The site addressed here on HydF, a bacterial GTPase involved in maturing the H-cluster of [FeFe] hydrogenase, posed a problem of mixed chemistry. Its helices and loops presented nonpolar side chains among charged groups and exposed backbone, so a binder had to exclude water from the former without leaving the latter short of partners.

Target sequence: MPTILGDLINPGDIVVLVVPIDQAAPRGRLILPQVQTIRDLLDNEAMALVVKDGDLKKALAGLAQRPKLVVTDSQAFSRVDAVTPGEIMLTSFSILFARYKGNLEFLVAGALAVDSLKPGDRVLIAEACTHHRVEDDIGTVKIPRWLQQRAGGELCFDWSRGTELPPELGQYNLIVHCGACMINRKEMLHRIMRASVAGVPVVNYGVLIAHVHGILRRALSPFPAVLRLFEQSRTGVNEYGNNLFEGAEKSS

Starting minibinder, 64 residues: MLEASAILIEFRGKNFLVIQFYDDDDNLLVTVYIEIRRDDDGRRPRIRIIVFDADGNLLADRER

In silico complex, binder last:
Amino acid sequence: MPTILGDLINPGDIVVLVVPIDQAAPRGRLILPQVQTIRDLLDNEAMALVVKDGDLKKALAGLAQRPKLVVTDSQAFSRVDAVTPGEIMLTSFSILFARYKGNLEFLVAGALAVDSLKPGDRVLIAEACTHHRVEDDIGTVKIPRWLQQRAGGELCFDWSRGTELPPELGQYNLIVHCGACMINRKEMLHRIMRASVAGVPVVNYGVLIAHVHGILRRALSPFPAVLRLFEQSRTGVNEYGNNLFEGAEKSS
Amino acid sequence: MLEASAILIEFRGKNFLVIQFYDDDDNLLVTVYIEIRRDDDGRRPRIRIIVFDADGNLLADRER
């Protein structure tokens, strides 16, 4: 049902994957999201061109066929954006996998809730994985700093770890969920639903990072419906009716 | 505790999202409405989350 890229491409399309070279990894080694994306492209009869960010401009100039899409890791996004023509769609592995594993629409709504944070609001930072303590300053230092800068003051943070979210979520104004955790799509849907029942927006690390660094709008370019949600208009009346809640009350 | 296995997402207009969660047997669990508004000068968005159970009873109505 969900795909990484399959609904964005046609047979014969070229997708450019911009990947960093991991200094700690053996030469040619790719991380799991990159490998999965390549497999998805091949399964859909499309082609992947894998390059470093420093080689992207040359690679684009050398293609006889304009690529359908450029996908890059979030850390290189600004550099890649600078050399990618505006008419070529650009996104990140983080955005693709937020869509694949979570529900990009719901998580983008959660990212917009970041802009509504006020001093004194409560934020839950939830990590489902217990194995990344040493290298995970992002949840304990960086995200709190970024969120407080946007809120214009101090926020109240709680951190949770493990396979389940805390039982009482209603005290939070926002839940930030670790997107690097190895939970499957079904488990992620369950957590999103639990937060929704408490009336609490959810965002994952990947979508949040894209948002706070100002790249989320560009990264949503392949997803026009989600982009409209992100940019939204003050004119909220739809063409089919004047009361958007009428149907929900009739089912009681 | 409710366990979601599937999700259906529908846009209504430019700023309104309807999300329905289902279990493994395709029974509706909850319906979530998310409304996102910006004021006229585009400053902070306002996010309203409204949730109904399968029978249409209000579970949550929370605005930010």
């Amino acid at each position: 049902m969900p795909t990484i890229l399959g609904d964005l491409i046609n047979p014969g399309d070229i997708v450019v994957l911009v990947v960093p070279i991991d200094q700690a990894a053996p030469r040619g080694r790719l991380i799991l999201p990159q490998v999965q994306t390549i497999r998805d492209l091949l399964d859909n009869e499309a082609m992947a061109l894998v390059v470093k960010d420093g080689d992207l401009k040359k690679a684009l100039a050398g293609l006889a066929q304009r690529p359908k899409l450029v996908v890059t890791d979030s850390q290189a996004f600004s550099r890649v954006d600078a050399v990618t023509p505006g008419e070529i769609m650009l996104t990140s592995f983080s955005i693709l996998f937020a869509r694949y594993k979570g529900n990009l629409e719901f998580l983008v709504a959660g990212a917009l809730a970041v802009d509504s944070l006020k001093p004194g609001d409560r934020v839950l930072i939830a990590e489902a994985c217990t194995h990344h303590r040493v290298e995970d300053d992002i949840g304990t230092v960086k995200i709190p700093r970024w969120l407080q800068q946007r809120a214009g003051g101090e926020l109240c943070f709680d951190w949770s770890r493990g396979t389940e979210l805390p039982p009482e979520l209603g005290q939070y104004n926002l839940i930030v969920h670790c997107g690097a955790c190895m939970i499957n799509r079904k488990e992620m849907l369950h957590r999103i639903m639990r937060a929704s029942v408490a009336g609490v927006p959810v965002v994952n690390y990947g979508v949040l990072i894209a948002h706070v660094h100002g790249i989320l709008r560009r990264a949503l370019s392949p997803f026009p419906a989600v982009l409209r949600l992100f940019e939204q208009s003050r004119t909220g009346v739809n063409e089919y009716g004047n009361n958007l809640f009428e149907g929900a009350e009739k089912s009681s | 505790m409710l366990e979601a296995s599937a999700i259906l997402i529908e846009f209504r207009g430019k700023n309104f999202l309807v999300i329905q969660f289902y279990d493994d047997d395709d029974n509706l669990l909850v319906t979530v409405y998310i409304e996102i508004r910006r004021d006229d000068d585009g400053r902070r968005p306002r996010i309203r989350i409204i949730v109904f159970d399968a029978d249409g009873n209000l579970l949550a109505d929370r605005e930010r």

All structures and effects on binding were computed predictions, plausible estimates rather than measurements.

In the starting model, the binder laid its strands across the target's helices. Binder Ile19 and Ile34 met target Phe106, while binder Phe21, Leu29 and Val30 gathered around target Met193. Each mutant was made from the best design so far and compared with it.

The first mutant, F21L with R64L, was predicted to bind far more weakly. Phe21, in the binder's second strand, had covered target Ile192 and Met193, and Arg64, in its fifth, had hydrogen-bonded to the backbone of target Asn173. Leucine offers less surface than phenylalanine and no side-chain hydrogen bond. Either loss could have mattered, but the mutant had no reliable pose to inspect.

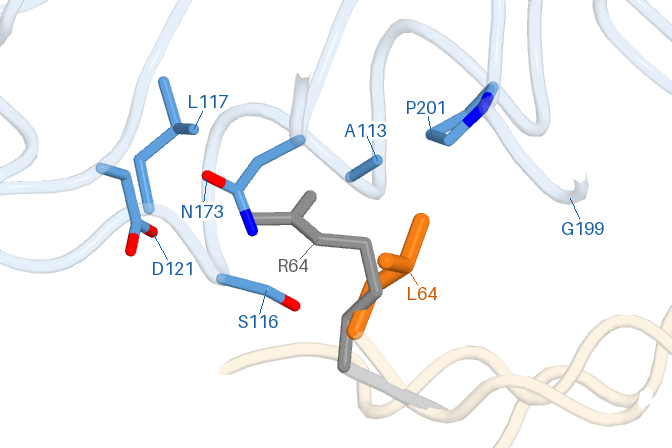
R64L overlaid on the earlier pose near target Asn173 and Pro201, with the old side chain gray, the new one orange and target residues blue. In every panel, a dashed line is a polar contact in that particular model; the description keeps to bonds found in a majority of the models.

Pairing I7N with L29W made predicted affinity fall steeply. Binder Ile7, in the first strand, had rested against target Asn103 and Leu189, and Leu29, in the third, against target Met193. The mutant could not be placed with confidence, and the added polarity of one swap could not be separated from the added bulk of the other.

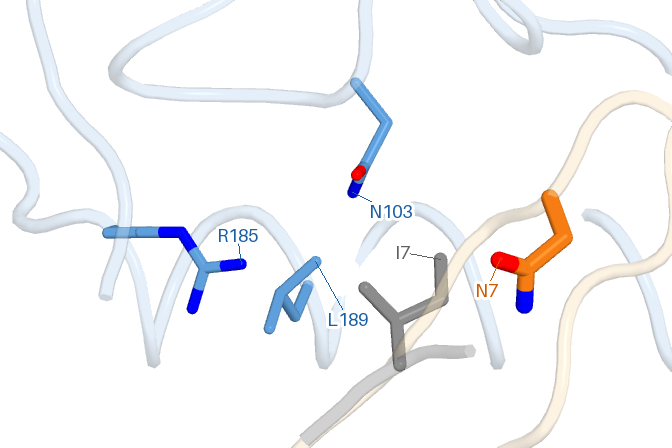
I7N overlaid on the earlier pose, beside target Asn103, Arg185 and Leu189.

R12Q with R38Q was predicted to be strongly deleterious. Both arginines lay in binder loops, Arg12 only grazing target Leu244 and Arg38 leaning on target Gln232. The swaps removed positive charge, but these modest contacts did not explain why a credible complex was lost.

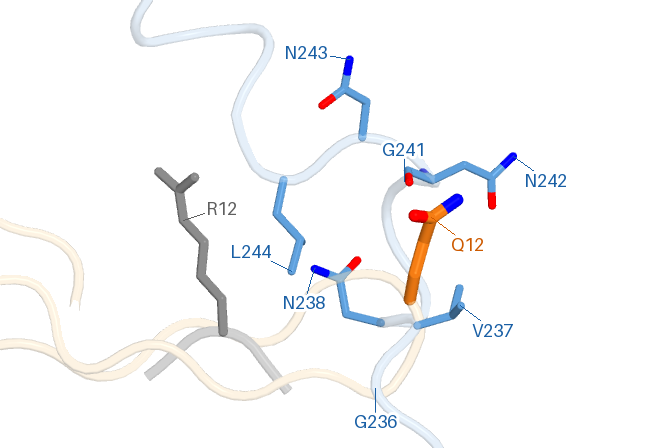
R12Q overlaid on the earlier pose, near target Val237 and Leu244.

With I7E alone, predicted affinity dropped sharply, and no dependable pose emerged. In the starting arrangement, a carboxylate here would presumably have had to shed water beside target Leu189, a cost that nearby target Arg185 apparently did not repay.

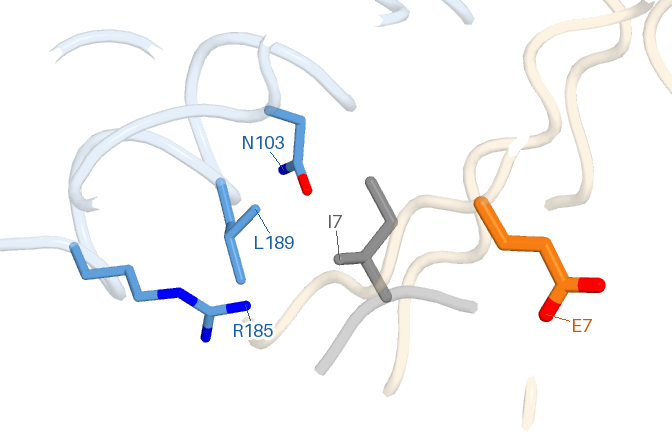
I7E overlaid on the earlier pose, with target Asn103, Arg185 and Leu189.

The mutant carrying A4P and N15D was predicted to bind much more weakly. Binder Ala4, in the first strand, had touched target Met193, whereas Asn15, in the second, had only skimmed the target loop around Gln232. Proline lacks an amide hydrogen and often disrupts strands, but the pose was uncertain and the new aspartate could also have been responsible.

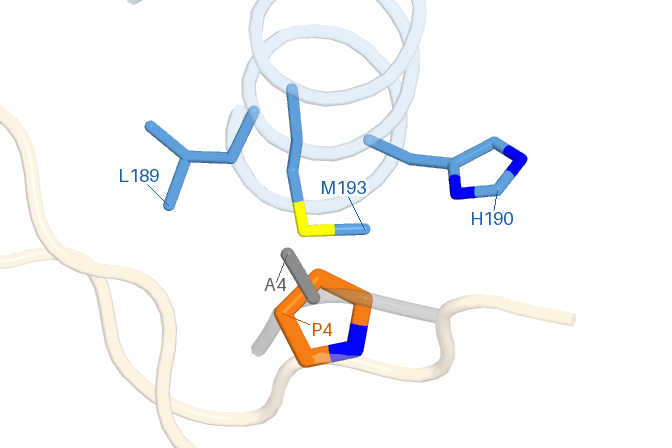
A4P overlaid on the earlier pose, near target Leu189, His190 and Met193.

V51T was predicted to be strongly beneficial and replaced the starting sequence as the best design so far. In the binder's fourth strand, Val51 had simply rested on target Val197. Threonine, similar in shape but bearing a hydroxyl, kept that contact and hydrogen-bonded to the backbone of target Ser196. This bond probably accounted for much of the gain, although binder Phe11 also reached target Val226 and binder Leu2 lost its backbone hydrogen bond to target His190.

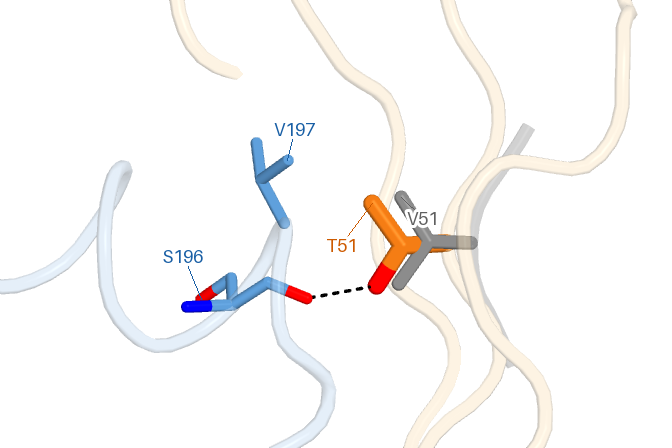
V51T beside target Ser196 and Val197.

V30L with R62K was predicted to be neutral and was not kept. In the binder's third strand, the longer Leu30 reached target Val197 as well as Met193. In the fifth, Arg62 had hydrogen-bonded to the backbone of target Gly170, Tyr172 and Ala198, whereas lysine retained only the bond to Gly170. Gains and losses may have cancelled, though a shift in pose complicated that reading.

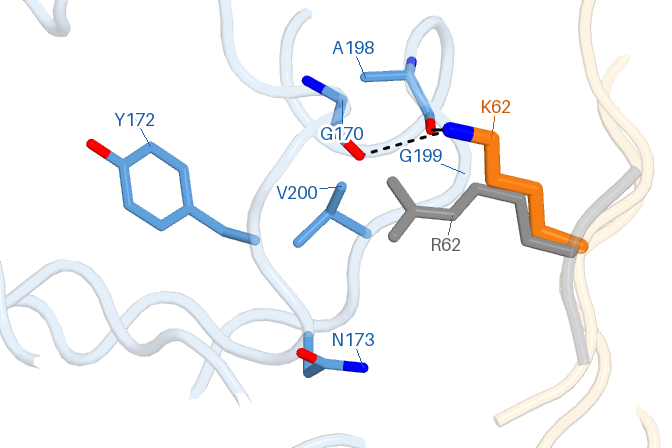
R62K among target Gly170, Tyr172, Ala198 and Gly199.

Predicted affinity rose with I49M and R64Q, and both were carried forward. Binder Ile49, in the fourth strand, had contacted target Gly199 and Pro201; the longer, more flexible methionine also reached Phe106, Ser196 and Val200. At binder position 64, glutamine gave up arginine's salt bridge with target Asp121, but hydrogen-bonded to target Asn173 and lay against Pro201. Fuller packing, the new polar pairing or both could have contributed.

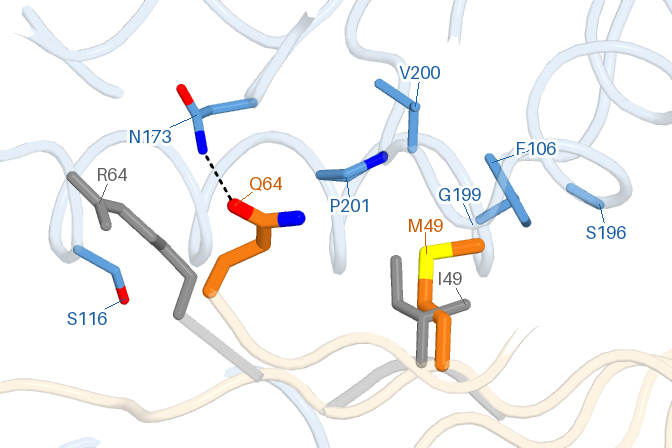
I49M and R64Q with target Phe106, Asn173, Ser196 and Pro201.

The double reversion M49I and T51V was predicted to bind far more weakly. Binder Ile49 no longer reached target Phe106 or Ser196, and binder Val51 could not hydrogen-bond to the Ser196 backbone. This agreed with the earlier result for threonine, without isolating the share due to methionine. Both Met49 and Thr51 stayed.

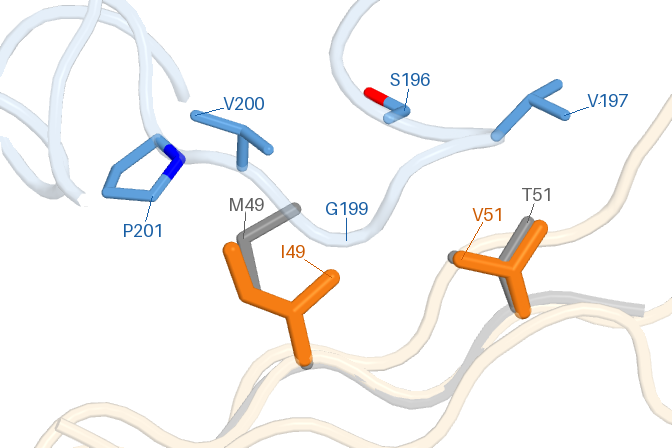
M49I and T51V near target Ser196, Val197 and Pro201, with the old binder overlaid on the new pose.

Combining I7E with I47Y was predicted to be beneficial, and this mutant became the best design so far. In the binder's fourth strand, Ile47 had touched target Leu112 and Ala113; the larger tyrosine spanned Ala109, Ala113 and Pro201. The pose shifted, leaving binder Glu7 without a persistent contact while binder Glu3 formed a salt bridge with target Arg185. That movement may explain why a glutamate so damaging earlier was now tolerated. Tyrosine was never tested alone, however, and the background had also changed in the meantime.

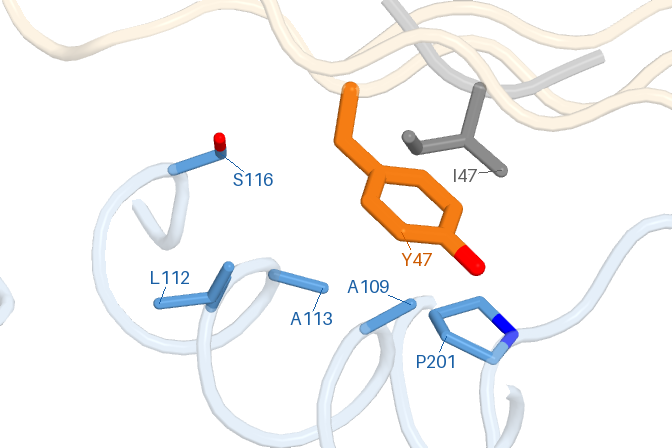
I47Y against target Ala109, Leu112, Ala113 and Pro201.

I19V left predicted affinity essentially unchanged and was set aside. Either side chain reached target Phe106 from the binder's second strand, suggesting that isoleucine's extra carbon added little.

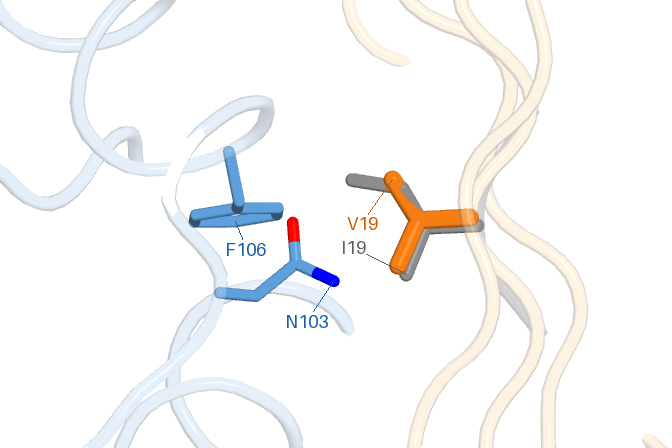
I19V beside target Asn103 and Phe106.

The swap L2I was likewise predicted to be neutral. Leu2, in the binder's N-terminal loop, had contacted target Leu189 and His190, and isoleucine added Lys186 and Met193. Extra contact at a possibly mobile chain end seemed to be worth little, and leucine was retained.

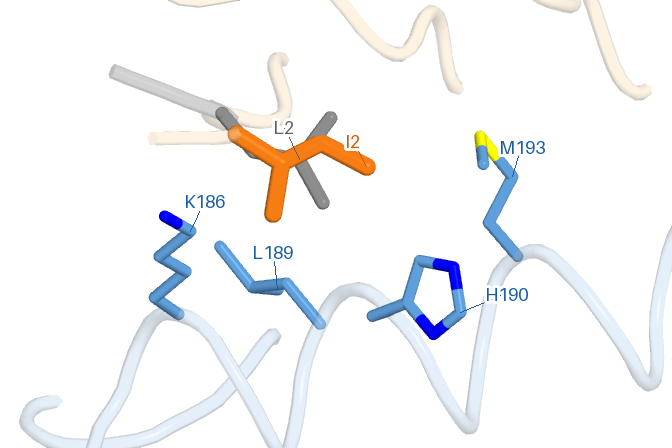
L2I with target Lys186, Leu189, His190 and Met193.

N15R made no appreciable difference to predicted binding and was not adopted. Binder Asn15 had only brushed the target loop from Gln232 to Arg234, whereas arginine formed a salt bridge with target Glu231. Competition from water may have left this ion pair with little net value.

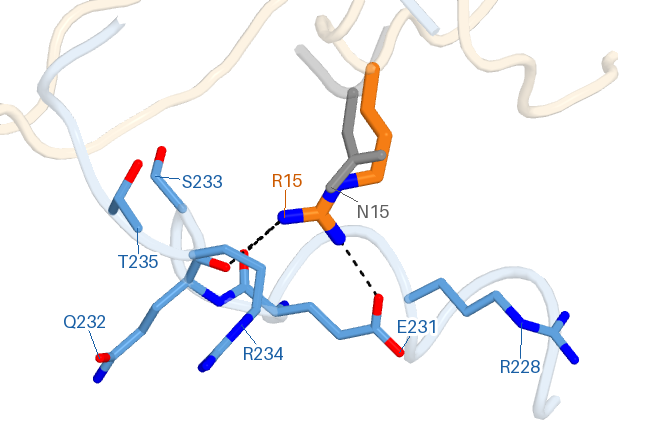
N15R near target Glu231, Gln232, Ser233 and Arg234.

When I9Y was combined with R62K, predicted affinity fell. Neither isoleucine nor tyrosine at position 9, in the binder's first strand, held a lasting contact with the target. Binder Lys62 kept hydrogen bonds to the backbone of target Gly170 and Tyr172 but lost that to Ala198, and the pose moved. Since R62K had also appeared in a neutral mutant, the decline could not be assigned to lysine alone.

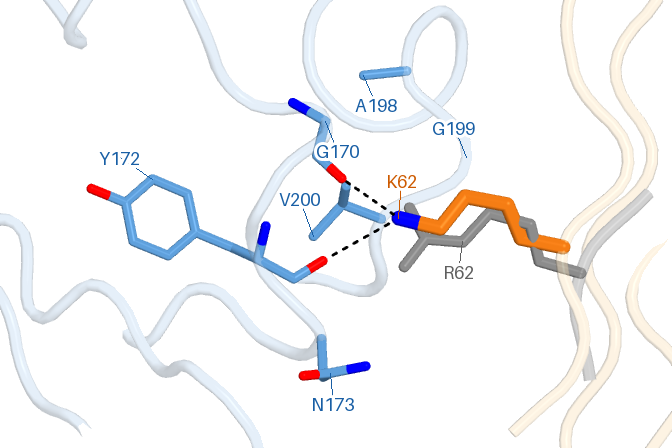
R62K beside target Gly170, Tyr172, Ala198 and Gly199.

The F11K mutant was predicted to bind about as tightly as the best design so far, which stayed in place. From the binder's first strand, lysine lay against target Leu244 as phenylalanine had, its methylene chain perhaps standing in for the ring.

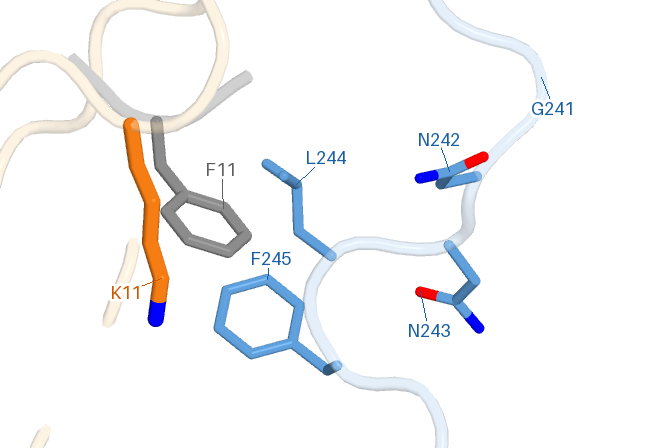
F11K near target Leu244 and Phe245.

D24Y was predicted to be neutral and was not carried forward. Asp24, in a binder loop, had formed a salt bridge with target Lys186, while tyrosine found no stable partner. The ion pair therefore appeared dispensable.

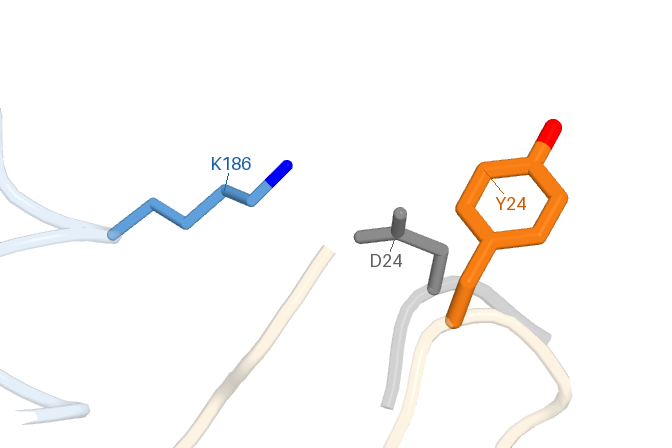
D24Y beside target Lys186.

The best design overall carried I7E, I47Y, I49M, V51T and R64Q. Its interface was modelled with confidence, and it was predicted to bind far more tightly than the starting design.

Final sequence: MLEASAELIEFRGKNFLVIQFYDDDDNLLVTVYIEIRRDDDGRRPRYRMITFDADGNLLADREQ

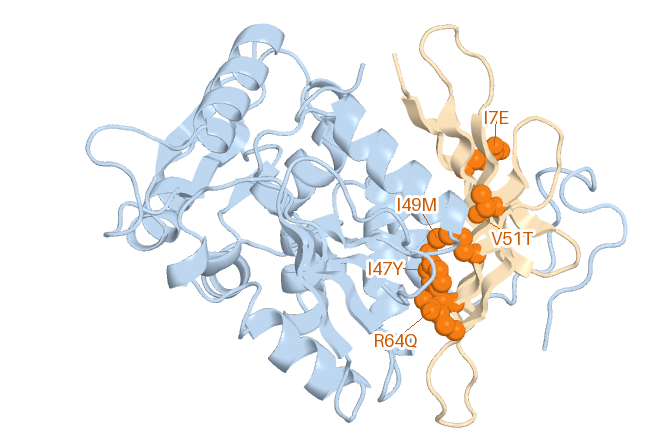
The final complex, with the target pale blue, the binder pale orange and the side chains that differ from the start as orange spheres.

Taken together, the predictions favored a largely nonpolar binder face with hydrogen-bond donors placed against the target's backbone. The clearest preference was for threonine at binder position 51, bonding to target Ser196. Along the same strand, a long, flexible Met49 reaching target Phe106 and an aromatic Tyr47 spanning target Ala109 and Pro201 were favored, as was a polar Gln64 at target Asn173, though each arrived with another swap. Binder Phe21, Leu29 and Val30 remained around target Met193, and binder Arg38 and Arg62 bonded to target backbone, but their individual worth was not isolated.

The predictions were largely indifferent to salt bridges from binder positions 15 and 24 and to the swaps tried at 2, 11 and 19. They argued against returning to valine at 51 and against charge at 7 while that position faced target Leu189. More tentatively, because these swaps came in pairs, they disfavored proline in the first strand, resizing Phe21 or Leu29, and removing the loop arginines at 12 and 38.